# Design review: a nanobody against a GNAT family N-acetyltransferase

Target, a GNAT family N-acetyltransferase (possibly one domain of it): MQNIKIIQEKLTAKGIKLVIKEKKKEIGRVYLYFLNNDLHKKPFCYFEDLFVAKNFRRKGVGTRLVRESIKLAKKNKCYKIVATSRHFNETAHVFYKWLGFKNHGLEFRVDLPHA

Starting nanobody: QVQLVESGGGLVQAGGSLRLSCAASGRTYGIIAMGWFRQAQGKEREFVATILLAIETPYYTNSVKGRFTISRDDATNTVYLQMNSLKPEDTAIYYCAAVTVPTSLSRYSPEAYQYWGQGTQVTVSS

Predicted complex (target, then binder):
Amino acid sequence: MQNIKIIQEKLTAKGIKLVIKEKKKEIGRVYLYFLNNDLHKKPFCYFEDLFVAKNFRRKGVGTRLVRESIKLAKKNKCYKIVATSRHFNETAHVFYKWLGFKNHGLEFRVDLPHA
Amino acid sequence: QVQLVESGGGLVQAGGSLRLSCAASGRTYGIIAMGWFRQAQGKEREFVATILLAIETPYYTNSVKGRFTISRDDATNTVYLQMNSLKPEDTAIYYCAAVTVPTSLSRYSPEAYQYWGQGTQVTVSS
Repeated sequence: MQNIKIIQEKLTAKGIKLVIKEKKKEIGRVYLYFLNNDLHKKPFCYFEDLFVAKNFRRKGVGTRLVRESIKLAKKNKCYKIVATSRHFNETAHVFYKWLGFKNHGLEFRVDLPHA
Repeated sequence: QVQLVESGGGLVQAGGSLRLSCAASGRTYGIIAMGWFRQAQGKEREFVATILLAIETPYYTNSVKGRFTISRDDATNTVYLQMNSLKPEDTAIYYCAAVTVPTSLSRYSPEAYQYWGQGTQVTVSS
């Protein structure tokens, strides 16, 4: 009874990539991960790597991707969407604010060494 | 290009109601927000309400909160402004506006909006 063990309990997640192509070339994309744990009845959506090719920026491609992402997150019954953006990316910050996102907190990162 | 067409203006007695509509056409897939501004005779154009289209979050100027409701029909690319408990001070030309290029400007500022309708007159008699 003196030994306390860490017990691992497996969790699963789903991922979807949304992509727009022109002439078979990716001109915009975003990744969605649906994450859940036993503390919440509903999943949340982690929104990563939104990208629009330089020649297609400011033409509504990013807006289409995010609006579709929000619809898909609602379809998957997510209670929130979390997106991250580097602090110097002011264009992304302005974009997210107009889409209804709020600056909610800080992201912390450590890079792990290669094996 | 985006075209905005307002409708639903008119003459109404104080305490009455009107519903404005704004139909968007053209390249509408890039619209990120739609809103309403108004301009009374001799005054500058002022913010009334806007709705962010992705999550349908509404924003209102203080003088219309609780009386006006902005809403959207995604299927028809139409935004509505339900105006209840109208006052003579609400008399103005009402303009629909759309954002297609997000900037750091306030959503309450006319300069943040790239497309505008021609306006519809609302007159509230006492």

The site comprised two helical stretches of the target, one bearing Thr63, Arg64 and Arg67, the other Phe95, Trp98 and Leu99, along with the Phe56–Gly60 loop and neighbouring strands. All structures and binding effects here were computed, and none was measured.

Numbering runs sequentially along each chain, without an antibody scheme. Every substitution was in the nanobody, and each design was made from and compared with the incumbent, the best design up to then.

## The Trp98 face and its surroundings

Design 1 made Val99→Ala + Ser104→Met + Ala112→Gly. Val99 and Ala112 had rested against target Trp98, while Ser104 grazed target Val94. Predicted binding was far down against the incumbent. No reliable pose emerged, though trimming two side chains beside the tryptophan may have removed needed nonpolar support.

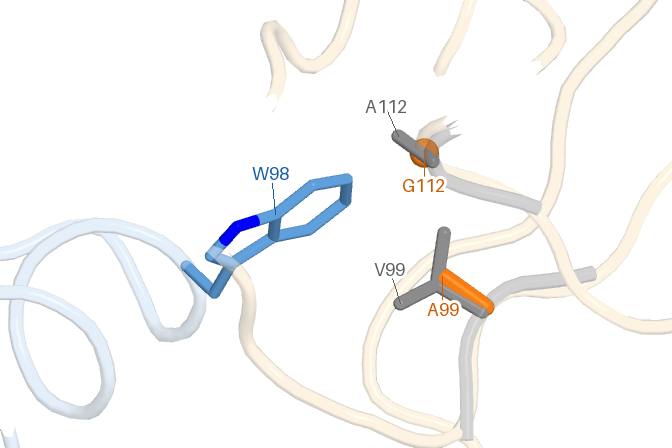
Val99→Ala and Ala112→Gly beside target Trp98, with old side chains gray, new ones orange and target residues blue. Each close-up shows one of several predicted models, with close polar atoms joined by dashes; the text counts only contacts that most of the models share.

Design 2 made Ala54→Val + Ser106→Asp + Arg107→Leu. Ala54 had lain against target Leu99, and Arg107 against target Trp98, which Ser106 only brushed. The predicted verdict was that binding worsened. The complex could not be placed with confidence, leaving the cause unresolved.

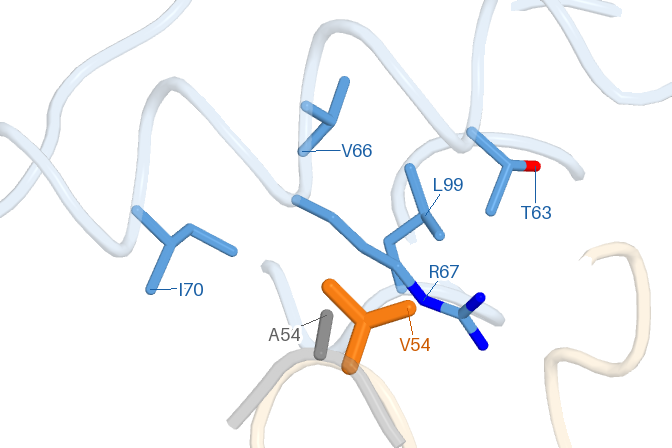
Ala54→Val among target Thr63, Val66, Arg67, Ile70 and Leu99.

Design 3 made Ile31→Thr + Tyr113→Val. Ile31 had lightly touched target Thr63 and Arg67, and Tyr113 had grazed target Trp98. With these introduced, the forecast for binding was impairment. The Thr31 backbone hydrogen-bonded to target Arg67, but Val113 made no steady contact and binder Leu52 left the tryptophan. Thinner cover of that ring plausibly outweighed the new bond.

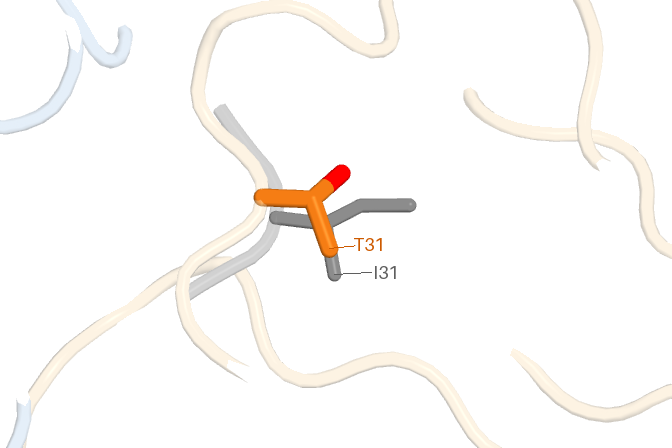
Ile31→Thr, with no target residue near enough to draw.

## CDR1, CDR2 and the target helices

Design 4 made Thr28→Met + Ile32→Ala + Thr100→Ala. Thr28 had brushed target Arg67, Ile32 had packed against target Thr63, Phe95, Trp98 and Leu99, and Thr100 had no steady partner. Together they boosted predicted binding, and this became the incumbent.

Met28 lay against target Lys59, while both alanines made only light contact. Binder Tyr29 gave up packing on target Arg64, reached target Ile27 and Glu22, and hydrogen-bonded to the latter. Smaller side chains may have let CDR1 settle differently, although no single substitution could be credited.

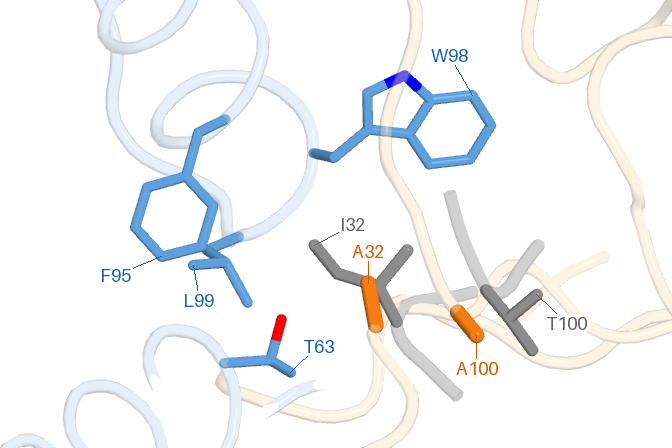
Ile32→Ala and Thr100→Ala near target Thr63, Phe95, Trp98 and Leu99.

Design 5 made Ala54→Ile + Thr57→Lys + Pro102→Gly. Ala54 had contacted target Leu99, Thr57 nothing steadily, and Pro102 target Val94, Phe95 and Trp98. Computed binding was down against the incumbent. Ile54 met target Arg67 and Ile70 instead, Lys57 found no partner, and Gly102 kept only faint contacts. Binder Tyr29 also lost target Glu22 and Ile27. Removing the proline probably cost both packing and loop rigidity.

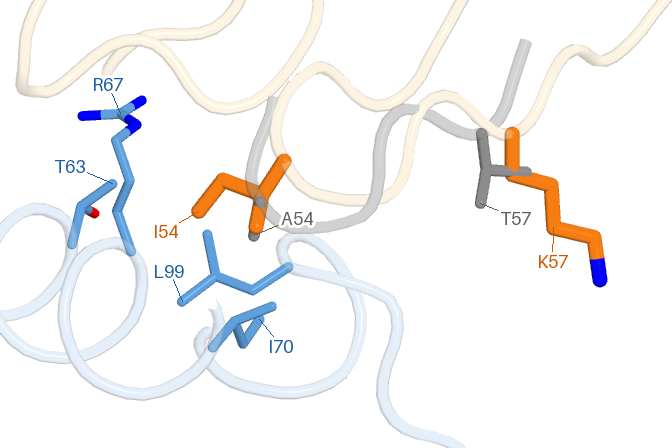
Ala54→Ile and Thr57→Lys, with target Thr63, Arg67, Ile70 and Leu99.

Design 6 made Ala32→Ile + Arg107→Gln. Ala32 had skimmed target Thr63, Trp98 and Leu99, and Arg107 had lain on Trp98. In the prediction, binding worsened. Both new residues packed against the tryptophan, yet binder Tyr29 returned to target Arg64 and lost Glu22 and Ile27. This reversed the shift in design 4, suggesting that a small residue at 32 helped the tyrosine reach the strands.

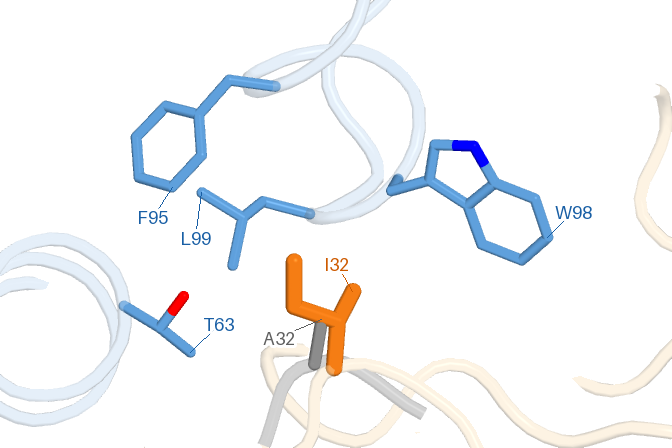
Ala32→Ile beside target Thr63, Phe95, Trp98 and Leu99.

## CDR3 and the Arg58 loop

Design 7 made Val101→Glu + Ser104→Tyr + Ser106→Asn. Val101 had packed against target Arg58, and the serines had grazed target Val94 and Trp98, respectively. The forecast for binding was improvement, and all three were carried into a new incumbent.

Glu101 hydrogen-bonded to the backbone of target Arg58, Gly60 and Gly62, and packed against target Phe95. The Tyr104 backbone bonded to target Trp98, which Asn106 merely brushed. A carboxylate suits backbone NH groups exposed where a loop enters a helix, making the glutamate the likeliest contributor, though it was not tested alone.

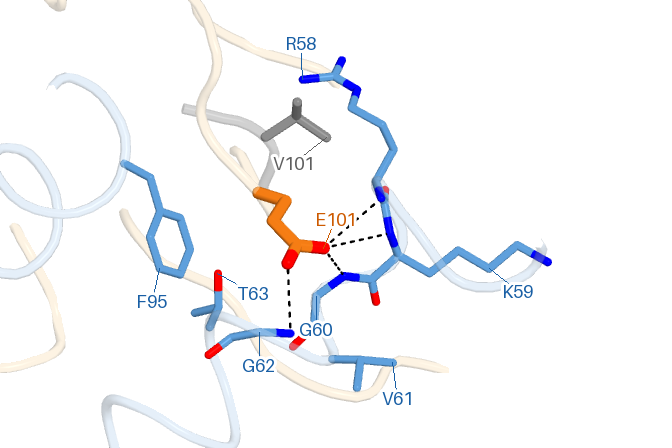
Val101→Glu against target Arg58 through Thr63 and Phe95.

Design 8 made Glu101→Val + Arg107→Phe, changing the residue bonded to the target loop and one lying on target Trp98. The pair reduced modelled binding. Phe107 still packed on the tryptophan, but Val101 retained only packing against target Arg58, and binder Thr103 and Gln114 lost contacts with that arginine. A nonpolar side chain could not replace the glutamate's hydrogen bonds, which probably explained much of the decline.

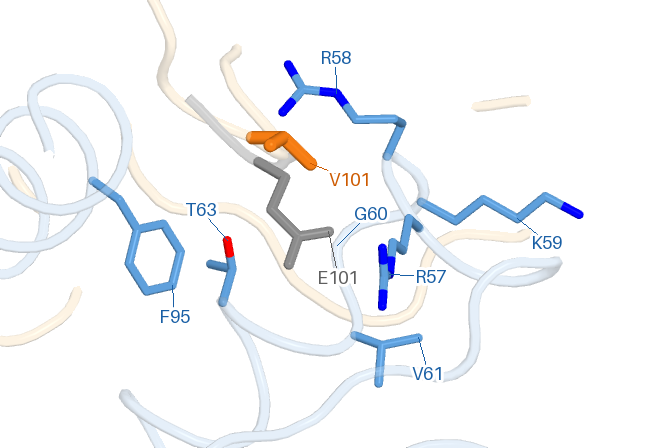
Glu101→Val beside target Arg57 through Val61, Thr63 and Phe95.

## The groove by Glu22 and Ile27

Design 9 made Tyr29→Ser + Leu52→Phe + Pro102→Asn. Tyr29 had lain among target Ile20, Glu22, Ile27, Phe56 and Lys59 through Val61. Leu52 had contacted target Trp98, and Pro102 both Phe95 and Trp98. Predicted binding fell far below the incumbent's, and no dependable pose was found. Serine seemed too small for the tyrosine's groove, but the tryptophan's neighbours had changed too.

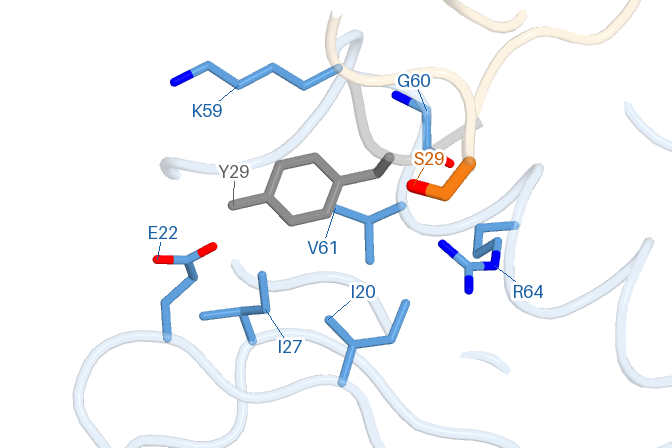
Tyr29→Ser laid onto the earlier pose, with target Ile20, Glu22, Ile27, Lys59 through Val61 and Arg64.

Design 10 made Tyr29→Lys + Tyr113→Phe, replacing the groove's occupant and a ring that now packed on target Trp98. The computed verdict was much worse binding. Phe113 kept its contact, whereas Lys29 left the groove for target Arg64 and Arg67, and binder Gly30 lost its backbone bond to target Gly60. This pointed to position 29, where a flexible cation apparently could not stand in for an aromatic ring.

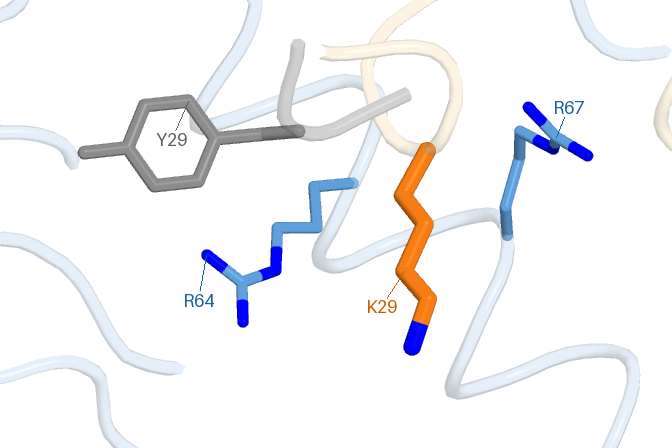
Tyr29→Lys near target Arg64 and Arg67, with the old binder laid onto the new pose.

## Between Gly60 and Trp98

Design 11 made Ala54→Val + Val99→Tyr + Thr103→Arg. Ala54 had touched target Leu99, Val99 had touched target Trp98, and Thr103 had hydrogen-bonded to target Arg58. The forecast for binding was severe impairment. Val54 and Tyr99 kept their packing, but Arg103 put a positive charge beside target Arg58, and binder Gly30 and Glu101 lost their bonds to target Gly60. Repulsion may have unsettled the loop contacts.

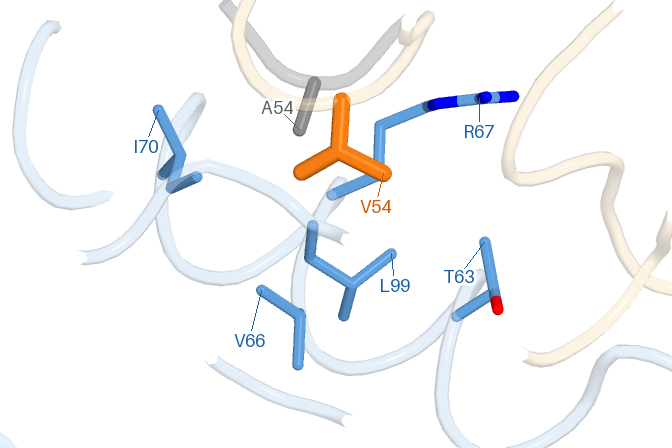
Ala54→Val with target Thr63, Val66, Arg67, Ile70 and Leu99.

Design 12 made Gly30→Ser + Tyr113→Val. Gly30 had bonded backbone to backbone with target Gly60, and Tyr113 had lain on target Trp98. These sharply reduced predicted binding. Without a trustworthy pose, crowding at the glycine and loss of the aromatic ring both remained possible causes.

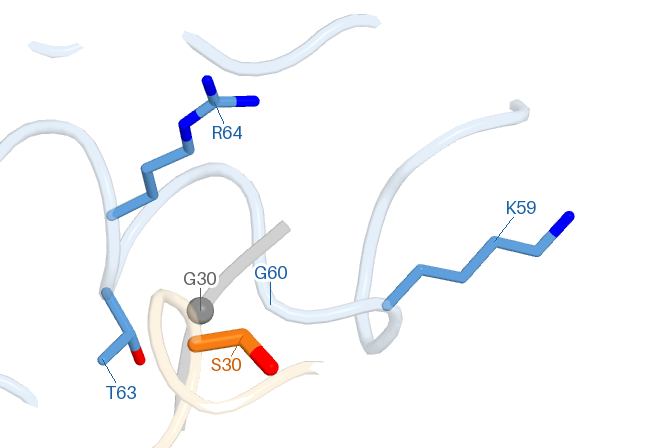
Gly30→Ser near target Lys59, Gly60, Thr63 and Arg64.

Design 13 made Ala32→Ile + Val99→Phe. Ala32 had lightly met target Thr63, Trp98 and Leu99, and Val99 had packed on Trp98. Modelled binding was far down against the incumbent. No pose was convincing, but both substitutions added bulk beside the tryptophan, where room was probably limited.

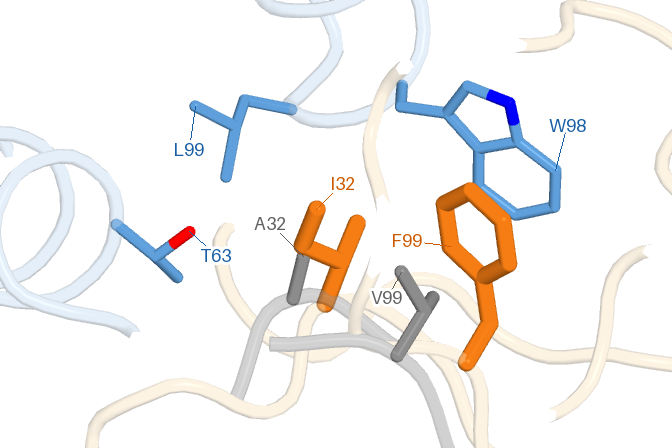
Ala32→Ile and Val99→Phe around target Thr63, Trp98 and Leu99.

Design 14 made Ile31→His + Leu52→Trp + Tyr113→Met. The Ile31 backbone had bonded to target Arg67, while the other two flanked target Trp98. Binding worsened greatly in the prediction, and the pose was uncertain. As in design 9, a ring at 52 may have been too large, though neither design isolated it.

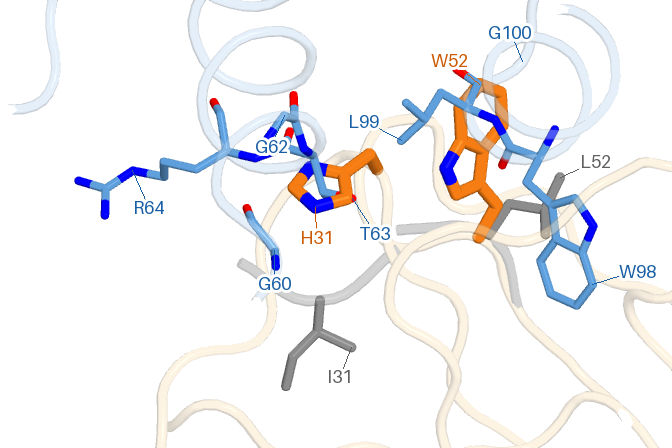
Ile31→His and Leu52→Trp laid onto the earlier pose, near target Gly60, Thr63, Arg64, Trp98 and Leu99.

Design 15 made Ala33→Tyr + Leu53→Tyr + Arg107→Gln. Ala33 and Arg107 had packed on target Trp98, and Leu53 had grazed target Arg67. The predicted result was heavily impaired binding. All three kept their partners, and Tyr33 added a bond to the tryptophan's backbone. However, binder Tyr29, Gly30 and Ile31 lost backbone bonds to target Arg64, Gly60 and Arg67, suggesting that added bulk displaced CDR1.

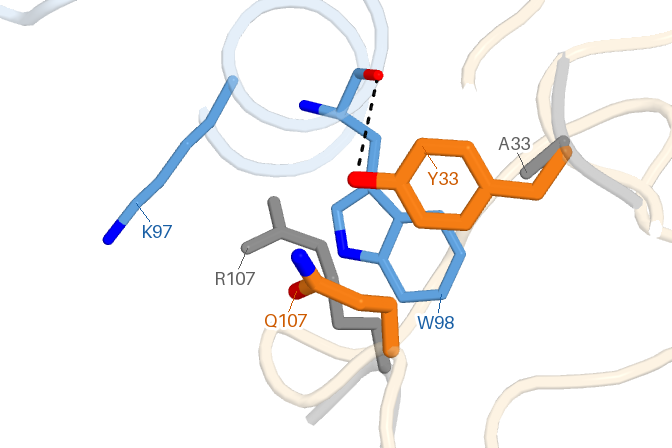
Arg107→Gln and Ala33→Tyr beside target Lys97 and Trp98.

## The Phe95 contact and the periphery

Design 16 made Leu53→Gln + Pro102→Val + Tyr115→Gln. Leu53 had brushed target Arg67, Pro102 had packed on target Phe95 and Trp98, and Tyr115 had brushed target Arg58. The set greatly reduced computed binding and gave no credible pose. Valine preserved nonpolar character but perhaps not the backbone shape imposed by proline.

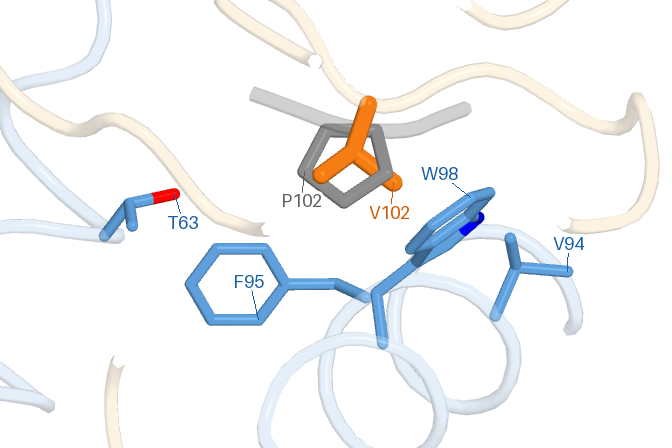
Pro102→Val near target Thr63, Val94, Phe95 and Trp98.

Design 17 made Tyr29→Asp + Glu101→Tyr + Pro102→Tyr. The old residues had, respectively, filled the target's groove, bonded to its Arg58 loop and packed on its Phe95 and Trp98. Predicted binding was far below the incumbent's. No pose could be trusted, and removing three likely anchors together obscured their separate roles.

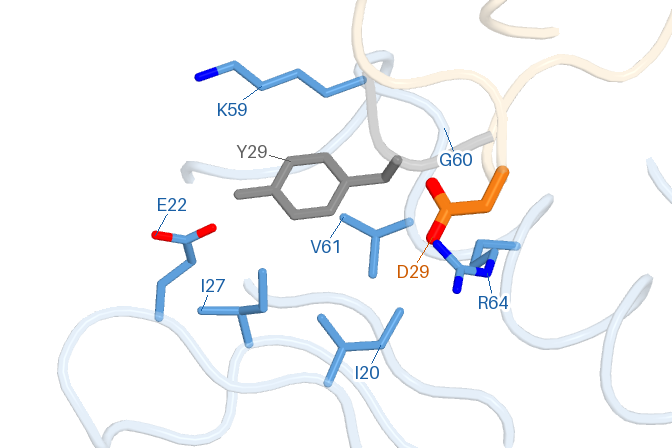
Tyr29→Asp laid onto the earlier pose, among target Ile20, Glu22, Ile27, Lys59 through Val61 and Arg64.

Design 18 made Pro58→Thr + Glu111→Ser, at positions with no steady target contact. Predicted binding improved, and this became the incumbent. Neither new residue gained a partner, although binder Tyr29 regained a backbone bond with target Lys59. The contacts did not clearly explain the gain.

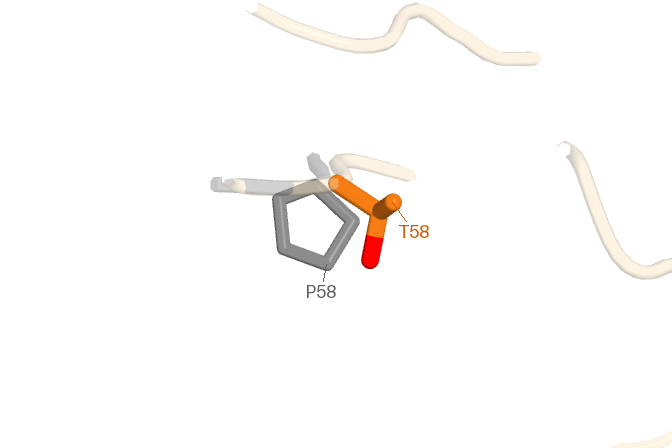
Pro58→Thr, with no target residue near enough to draw.

## What the target favored

Design 18 was the best overall, carrying Thr28→Met + Ile32→Ala + Pro58→Thr + Thr100→Ala + Val101→Glu + Ser104→Tyr + Ser106→Asn + Glu111→Ser. Its predicted binding was far better than the starting nanobody's, with moderate confidence in the interface.

Its sequence: QVQLVESGGGLVQAGGSLRLSCAASGRMYGIAAMGWFRQAQGKEREFVATILLAIETTYYTNSVKGRFTISRDDATNTVYLQMNSLKPEDTAIYYCAAVAEPTYLNRYSPSAYQYWGQGTQVTVSS

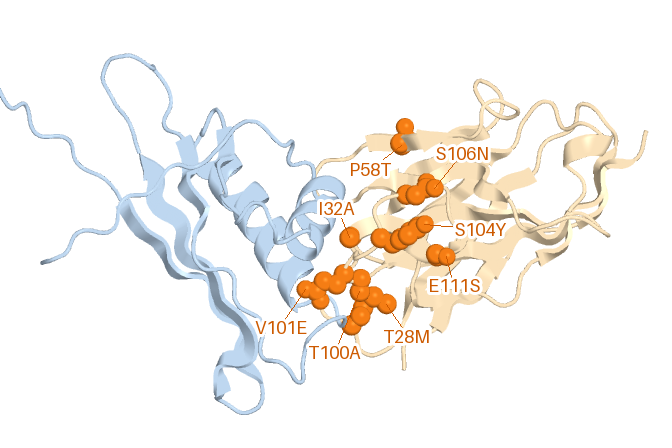
The final complex, with the target pale blue, the binder pale orange and side chains that differ from the start as orange spheres.

Although substitutions were always tested in groups, the predictions favored three anchors. Binder position 29 suited a tyrosine, filling the groove by target Ile20 and Ile27 and hydrogen-bonding to Glu22. Binder position 101 suited a glutamate, bonding to the backbone of target Arg58 through Gly62. Target Trp98 suited a close-fitting collar of binder Ala33, Leu52, Val99, Pro102, Arg107, Ala112 and Tyr113, with the proline also covering target Phe95.

Around these, the predictions favored small binder residues, namely glycine at 30 and alanine at 32 and 54, and a neutral threonine at 103. They disfavored replacing Tyr29 or Pro102, adding rings at binder positions 33, 52 or 99, and placing positive charge beside target Arg58. New local contacts generally did not compensate when CDR1 or Glu101 lost its hold.